# Side-chain replacements in a minibinder against a CheY-like receiver domain

The target is a CheY chemotaxis protein or CheY-like receiver (REC) domain from Bacteroidota.

Target sequence: MPKPTLVDKTVLIDDSDIDLFIQRRFLEVYNFSSELFLYRSAEEALSWLKNINGEAAPDIIFLDLNMPEIDGFSFLKTFKELPEKIKLKSKIVVLTSSNSMKDRDQAFSYTNVIQFITKPLKQSDIEELKKLINKN

Starting minibinder: SFERFIEAVLERLDAEELEKVAAGFRKIRKNLREMTEEEARAVAREETPSERLVDIFVEIWRALVEAERNQ

Backbone model:
Amino acid sequence: MPKPTLVDKTVLIDDSDIDLFIQRRFLEVYNFSSELFLYRSAEEALSWLKNINGEAAPDIIFLDLNMPEIDGFSFLKTFKELPEKIKLKSKIVVLTSSNSMKDRDQAFSYTNVIQFITKPLKQSDIEELKKLINKN
Amino acid sequence: SFERFIEAVLERLDAEELEKVAAGFRKIRKNLREMTEEEARAVAREETPSERLVDIFVEIWRALVEAERNQ
């Protein structure tokens, strides 16, 4: 009877409480993920990623670019240096207020980035992600 | 808890309503605690004619402001 989710583990990284709560609820409505984890800073998320095994690694990371201290591009740079067991499992979706072509091009220069979405998250974004993930 | 309260409020929304609430919060350009309730209602009314949804938006805004004061 339970509806299957698209993925098992998803992480949201964003310094905005309201954005995190709305995004989590939106993903819940679309039955996107079995587990959802919220991090309010890139530093906290990276610290966690450095200390888990590959089995615990998230399938999808939603990443905001505009965060204080360690921004989203700094996250991507550090993520690139993580163990292969994490990088082989985790795909990154940029979810940000930025509407910049430069930011989009820069994000996609990182191989783990599979999509760039300008907030707010919409149903069409979920439909597109489903296509990207189901190709596998 | 604050998180549980926001969760409960958001659970009252369907997907379309949730998108409208999200759009409203994306348009806010000042610190939440610097807004008046009248300003919060105006933001919500730009996204929806539903007074029910406007009230819910303001309820969320009010809770967020209160949470910041307690930090």
């Amino acid at each position: 009877m339970p509806k299957p989710t698209l993925v098992d583990k998803t992480v949201l990284i964003d310094d905005s409480d309201i954005d995190l709560f709305i995004q989590r609820r939106f993903l819940e409505v679309y039955n996107f993920s079995s587990e959802l984890f919220l991090y309010r800073s890139a530093e906290e998320a990276l610290s966690w990623l450095k200390n888990i095994n590959g089995e615990a690694a998230p399938d999808i990371i939603f990443l905001d670019l505009n965060m204080p201290e360690i921004d989203g591009f700094s996250f991507l740079k550090t993520f690139k240096e993580l163990p292969e067991k994490i990088k082989l499992k985790s795909k990154i979706v940029v979810l940000t207020s930025s509407n910049s072509m430069k930011d989009r091009d820069q994000a996609f220069s990182y191989t783990n980035v599979i999509q760039f979405i300008t907030k707010p998250l919409k149903q069409s974004d979920i439909e597109e992600l489903k296509k990207l993930i189901n190709k596998n | 808890s604050f998180e549980r309260f926001i969760e409960a409020v958001l659970e009252r929304l369907d997907a379309e309503e949730l998108e409208k609430v999200a759009a409203g919060f994306r348009k806010i350009r000042k610190n939440l605690r610097e807004m008046t309730e009248e300003e919060a209602r105006a933001v919500a009314r730009e996204e929806t004619p539903s007074e029910r949804l406007v009230d819910i938006f303001v309820e969320i805004w009010r809770a967020l402001v209160e949470a910041e004061r307690n930090q």

All structures and binding effects here are computed predictions that only experiments could confirm.

## A15G

What happens when Ala15, in the binder's second helix, becomes glycine? Predicted binding is improved, and A15G enters the working design.

Ala15 rests against the target's Tyr30, whereas Gly15 only brushes Phe26, Val29 and Tyr30. Removing the methyl group may let the helix settle more comfortably beside these bulky target residues, but the contacts alone do not explain the gain.

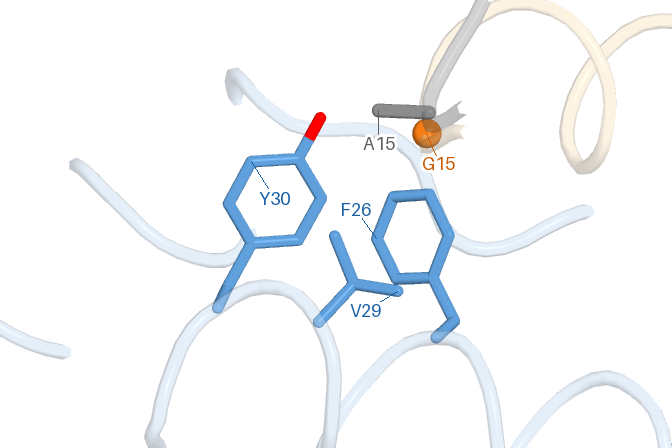
The A15G replacement, with the old side chain in gray, the new residue in orange and the target's Phe26, Val29 and Tyr30 in blue. Dashes in these pictures mark polar contacts in a single prediction; the text goes by what most predictions agree on, which may be fewer bonds.

## V21I

Does it matter if Val21 in the binder's second helix grows into isoleucine? Predicted binding is essentially unchanged, so the working design keeps valine.

Both side chains make only glancing contact with the target's Ile22. The extra carbon apparently finds no further surface to cover.

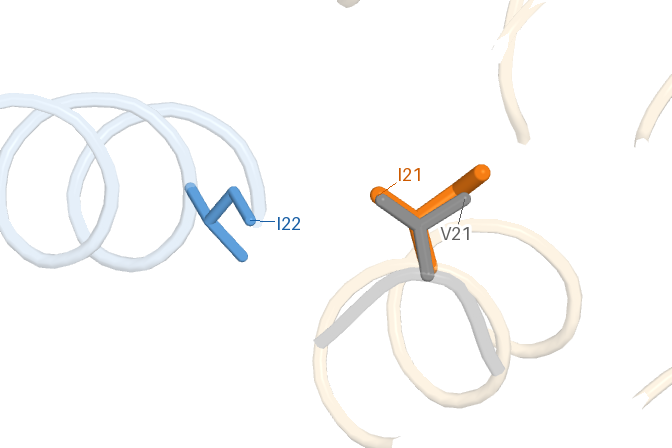
The V21I replacement beside the target's Ile22.

## E7Q and E19D

How does a candidate fare with glutamine for binder Glu7 and aspartate for binder Glu19? Computed binding goes down sharply, and neither replacement is kept.

In the working design, Glu7 on the first helix forms a salt bridge with the target's Arg24. Glu19 on the second helix lies against the target's Phe26 and Lys122 and hydrogen bonds to the backbone of Gln123. The candidate cannot be placed reliably on the target, so its new contacts are unknown. Aspartate is one carbon shorter than glutamate and may fail to reach that backbone, though the pair does not separate this from the effect of E7Q.

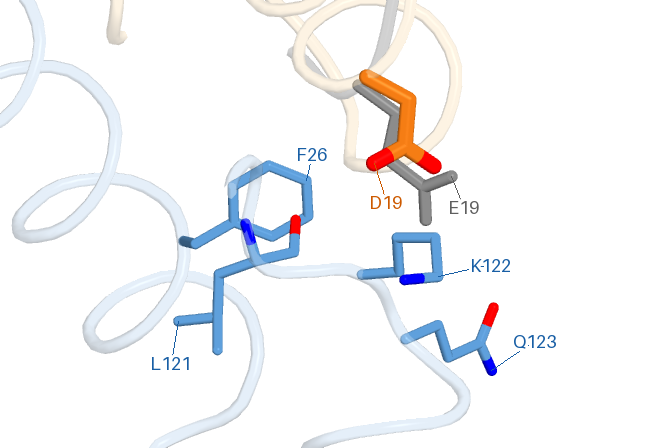
The E19D replacement with the target's Phe26, Leu121, Lys122 and Gln123.

## L13S and R29A

What follows when the binder's loop residue Leu13 becomes serine and Arg29, on its second helix, becomes alanine? The candidate is predicted to bind far worse, and the working design stays as it is.

Leu13 only grazes the target's Arg25 and Val29, and Arg29 has no lasting partner on the target. Even so, no dependable bound arrangement emerges once both are replaced. The old contacts do not account for this. One possibility is that either side chain supports the binder's own fold.

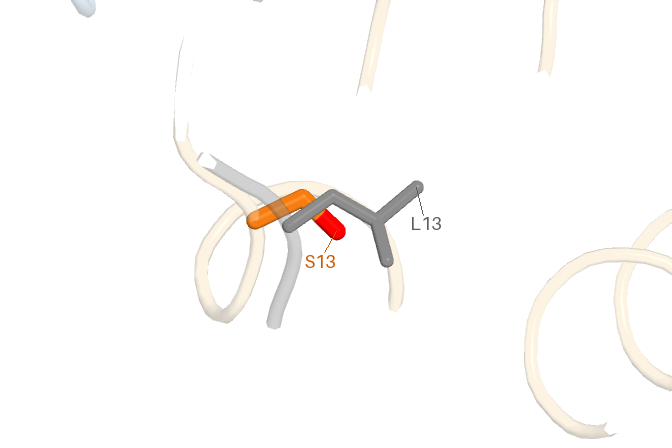
The L13S replacement, with no target residue near enough to be drawn.

## E3Y and E7D

What is the effect of tyrosine for Glu3 and aspartate for Glu7, both on the binder's first helix? Predicted binding is reduced, and the pair is set aside.

Glu3 touches the target's Phe21 and forms a salt bridge with Arg40. Tyr3 keeps the Phe21 contact and also leans on the target's Asp17, with a hydrogen bond to it, but the salt bridge is gone. Asp7 still pairs with the target's Arg24. The lost charge pair may outweigh what tyrosine adds, or the shorter Asp7 may hold its partner less comfortably.

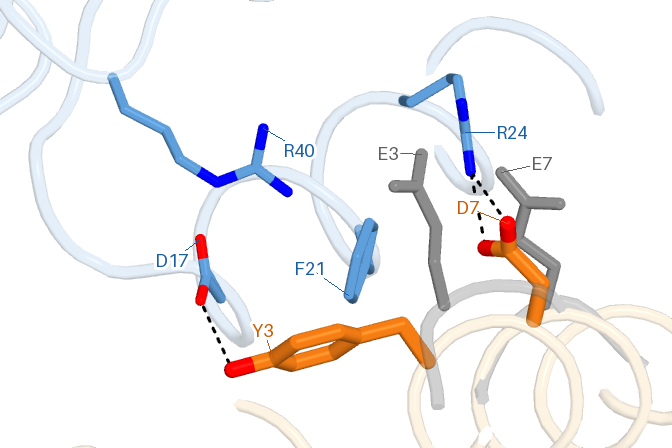
The E3Y and E7D replacements with the target's Asp17, Phe21, Arg24 and Arg40.

## F2V

How does the binder respond when Phe2 in its first helix shrinks to valine? The candidate scores level with the working design, which retains Phe2.

The phenylalanine ring meets the target's Phe21, while valine makes no consistent contact. This ring contact seems dispensable, perhaps because binder Glu3, Ile6 and Leu10 also surround Phe21.

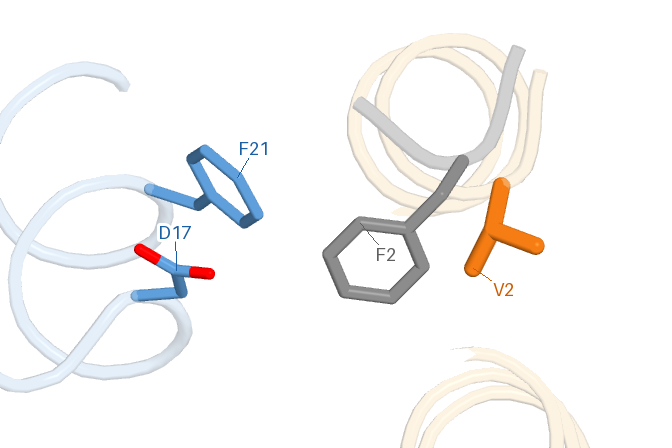
The F2V replacement near the target's Asp17 and Phe21.

## A23M

What does methionine do in place of Ala23 on the binder's second helix? Computed binding stays about the same, and A23M is not carried forward.

Alanine hardly reaches the target's Pro120. Methionine lies against it, and binder Arg26 gains a hydrogen bond to the backbone of the target's Lys119. The cost of holding a flexible side chain still may offset these added contacts.

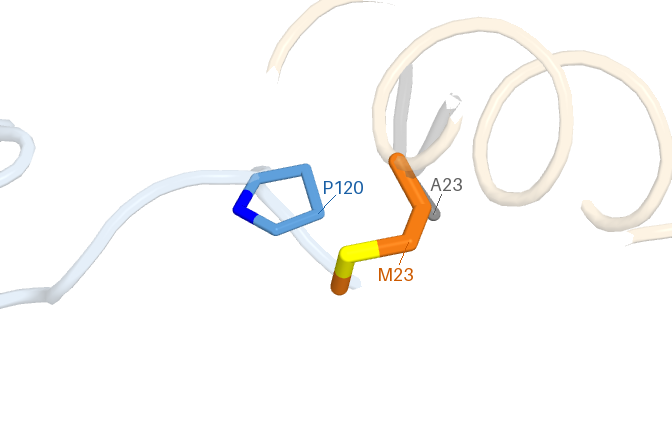
The A23M replacement next to the target's Pro120.

## I6W and E11T

What if the binder's first helix carries tryptophan for Ile6 and threonine for Glu11? Together they are predicted to diminish binding greatly, so both are dropped.

Ile6 sits against the target's Phe21, and Glu11 has only a faint contact with Arg25. The candidate's position on the target is too uncertain to give new contacts. Tryptophan's double ring may be too large for the space beside Phe21, and threonine generally suits helices less well than glutamate. Either or both could be responsible.

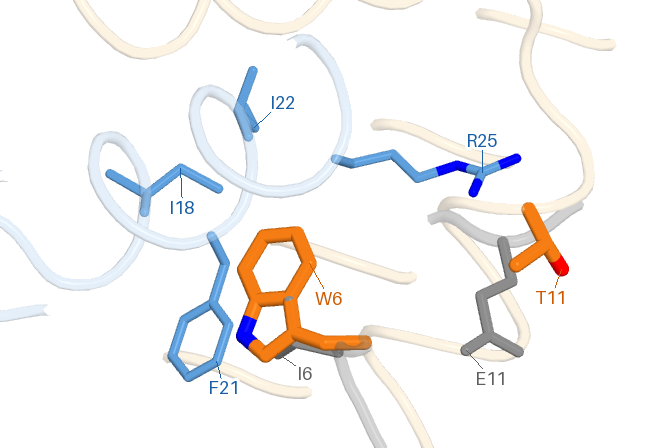
The I6W and E11T replacements with the target's Ile18, Phe21, Ile22 and Arg25.

## R26Q

How does predicted binding change when Arg26 on the binder's second helix becomes glutamine? It is improved, and R26Q joins A15G in the working design.

Arg26 lies along the target's Ser97, Lys119 and Pro120, which puts a positive side chain beside a positive lysine. Gln26 keeps the Lys119 and Pro120 contacts and forms a hydrogen bond with the target's Asp19. Binder Arg29 also gains a hydrogen bond to Ser97. A neutral amide plausibly suits this spot because it can engage the acidic Asp19 without repelling Lys119.

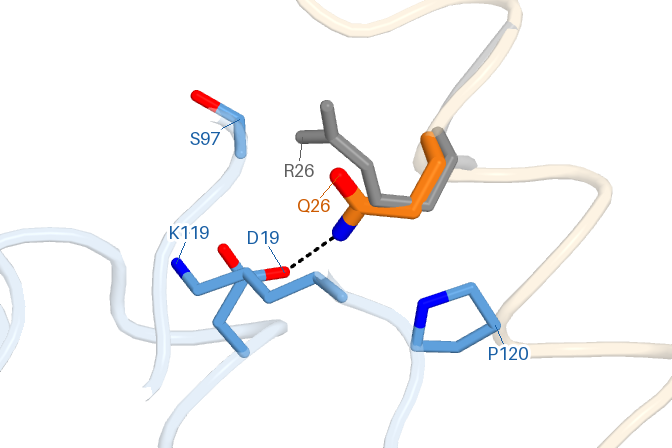
The R26Q replacement among the target's Asp19, Ser97, Lys119 and Pro120.

## E7K

What comes of reversing the charge at binder position 7, from glutamate to lysine? Predicted binding is about unchanged, and Glu7 remains in the working design.

The salt bridge to the target's Arg24 disappears, and Lys7 finds no stable partner. Binder Gln26 also loses its contact with the target's Pro120. The bridge therefore appears to contribute little, as is common for charge pairs that compete with water. This also makes E19D the likelier cause of the earlier drop with E7Q and E19D.

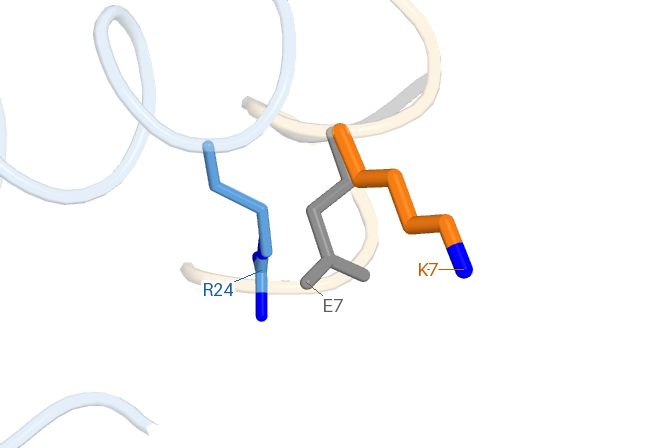
The E7K replacement with the target's Arg24.

## E3F and F25E

Where does a candidate land with phenylalanine for binder Glu3 and glutamate for binder Phe25? It scores far below the working design and is discarded.

Phe3 gives up the salt bridge that Glu3 now makes with the target's Arg24, and touches Ile18 as well as Phe21. On the second helix, Phe25 covers the target's Ile18, whereas Glu25 meets Ile22 and comes close to the similarly charged Asp19.

The binder also shifts on the target: Ile6 leaves Phe21, Leu10 leaves Arg25, and Gln26 loses its hydrogen bond to Asp19. Trading a hydrophobic contact for charge repulsion is a plausible cause, although F25E is not tested alone.

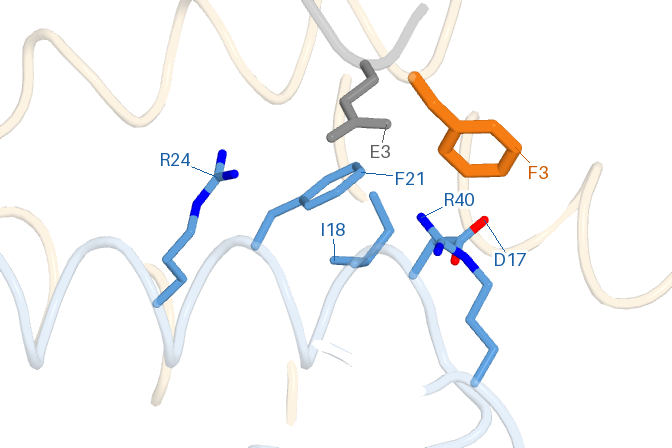
The E3F replacement with the target's Asp17, Ile18, Phe21, Arg24 and Arg40.

## E11M

Does methionine in place of binder Glu11 make a difference? Computed binding holds roughly steady, so the replacement is not adopted.

Glu11 only skims the target's Arg25, while Met11 settles against it. Elsewhere, binder Arg29 loses its hydrogen bond to the target's Ser97. The gain and loss may cancel, or both may be minor.

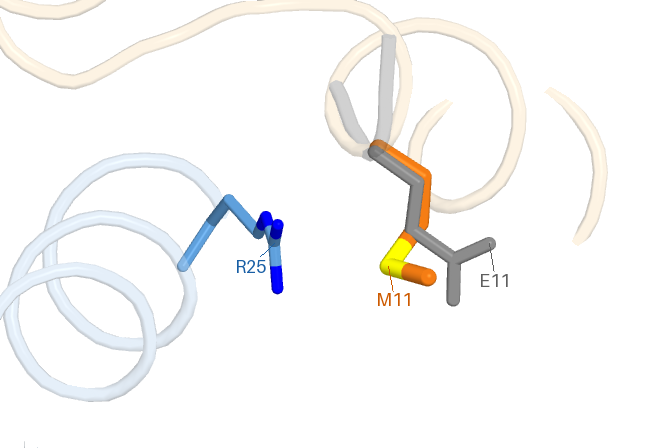
The E11M replacement beside the target's Arg25.

## L10Y

What happens when Leu10 on the binder's first helix becomes tyrosine? Predicted binding is greatly reduced, and leucine stays.

Leu10 nestles among the target's Phe21, Ile22 and Arg25. With tyrosine there, the prediction yields no trustworthy complex. The site seems closely fitted to leucine, with little room for a longer, rigid ring ending in a polar hydroxyl.

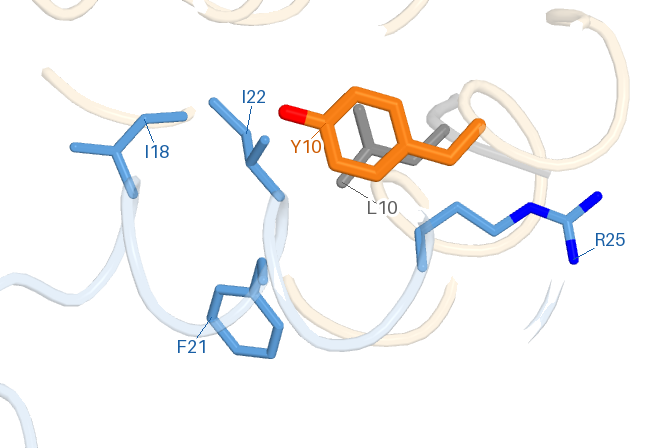
The L10Y replacement with the target's Phe21, Ile22, Arg25 and Ile18.

## E11R and L64V

How does the binder do with arginine for Glu11 and valine for Leu64, on its fourth helix? The pair is predicted to boost binding, and both replacements enter the working design.

Arg11, like glutamate, makes only marginal contact with the target's Arg25. Val64, like leucine, rests on the target's Ile18, and binder Ala22 loses its contact with the target's Ile22. These contacts offer no clear reason for the improvement. A subtly different fit around Ile18 or the change in surface charge might contribute, but neither replacement can be credited alone.

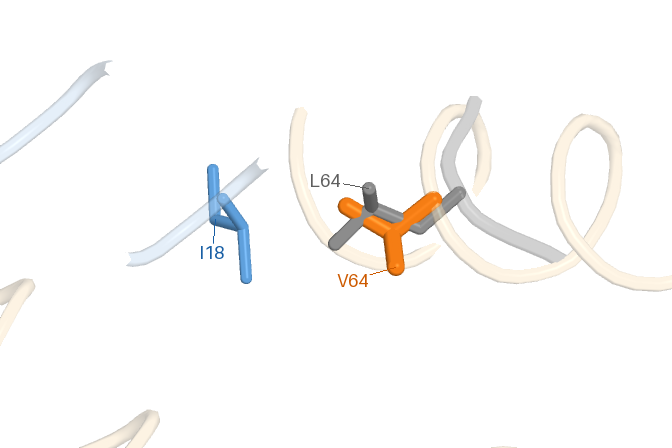
The L64V replacement next to the target's Ile18.

## E7N

What does asparagine bring in place of binder Glu7? The candidate is predicted to bind about as well as the working design, which keeps glutamate.

A hydrogen bond to the target's Arg24 takes the place of the salt bridge. Together with E7K, this suggests that position 7 does not need a negative charge.

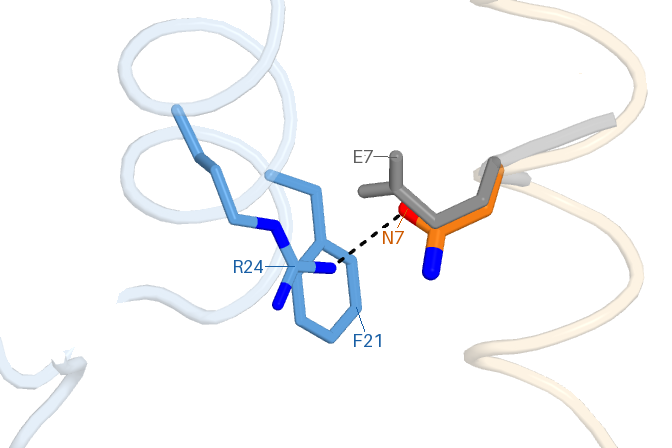
The E7N replacement near the target's Phe21 and Arg24.

## L10G

What is the result of turning binder Leu10 into glycine? Computed binding goes down steeply, and the working design keeps Leu10.

Leucine's contacts with the target's Phe21, Ile22 and Arg25 give way to a hydrogen bond from the glycine backbone to Arg25. Binder Phe2 and Glu3 both come away from Phe21, and Gln26 loses its bond to the target's Asp19. Glycine probably leaves the site unfilled and may loosen the helix. Taken with L10Y, this points to a need for a hydrophobic side chain of about leucine's size.

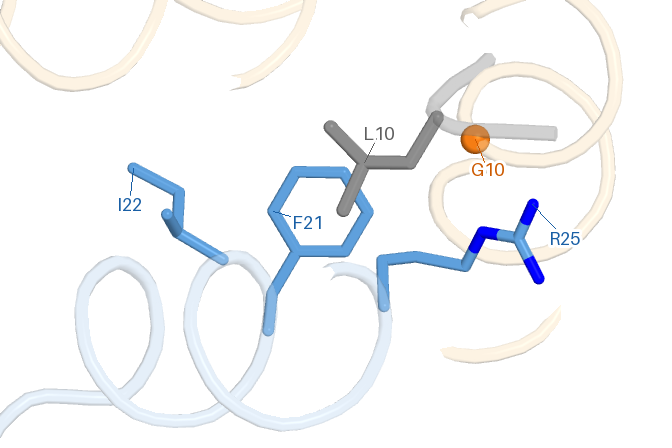
The L10G replacement with the target's Phe21, Ile22 and Arg25.

## The final design: E11R, A15G, R26Q and L64V

The best design carries these four replacements. It is predicted to bind far better than the starting minibinder, and its interface is modelled with confidence.

Final sequence: SFERFIEAVLRRLDGEELEKVAAGFQKIRKNLREMTEEEARAVAREETPSERLVDIFVEIWRAVVEAERNQ

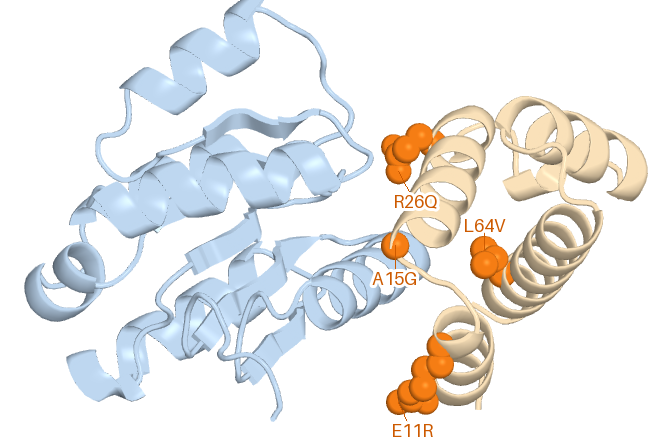
The whole final complex, with the target in pale blue, the binder in pale orange and the side chains that differ from the start as orange spheres.

## What this target wants from a binder

The predictions favor hydrophobic cover for the target's helical face of Ile18, Phe21, Ile22 and Phe26. Binder Leu10 is the best-supported anchor, with Ile6 beside it on Phe21. Binder Leu18 meets the target's Arg25 and Phe26, binder Ala22 meets Pro120, and binder Phe25, Ile60 and Val64 gather around Ile18.

Around that patch, the predictions favor a neutral amide at binder position 26, between the target's Asp19 and Lys119, and glycine over alanine at position 15. The final design also keeps Glu19, which reaches the backbone of the target's Gln123, and Arg29, which forms a salt bridge with Asp19 despite lying near Lys119. Neither is tested alone, and Arg11 and Val64 are supported only as a pair. Binder positions 2, 7, 11, 21 and 23 tolerate the single replacements tried.

Above all, the predictions argue against a much larger or smaller residue at binder position 10. Less certainly, because the evidence comes from paired replacements, they disfavor an aromatic ring at 3, a bulky side chain at 6, a shorter acid at 19, a negative charge at 25, and trimming Leu13 and Arg29 together.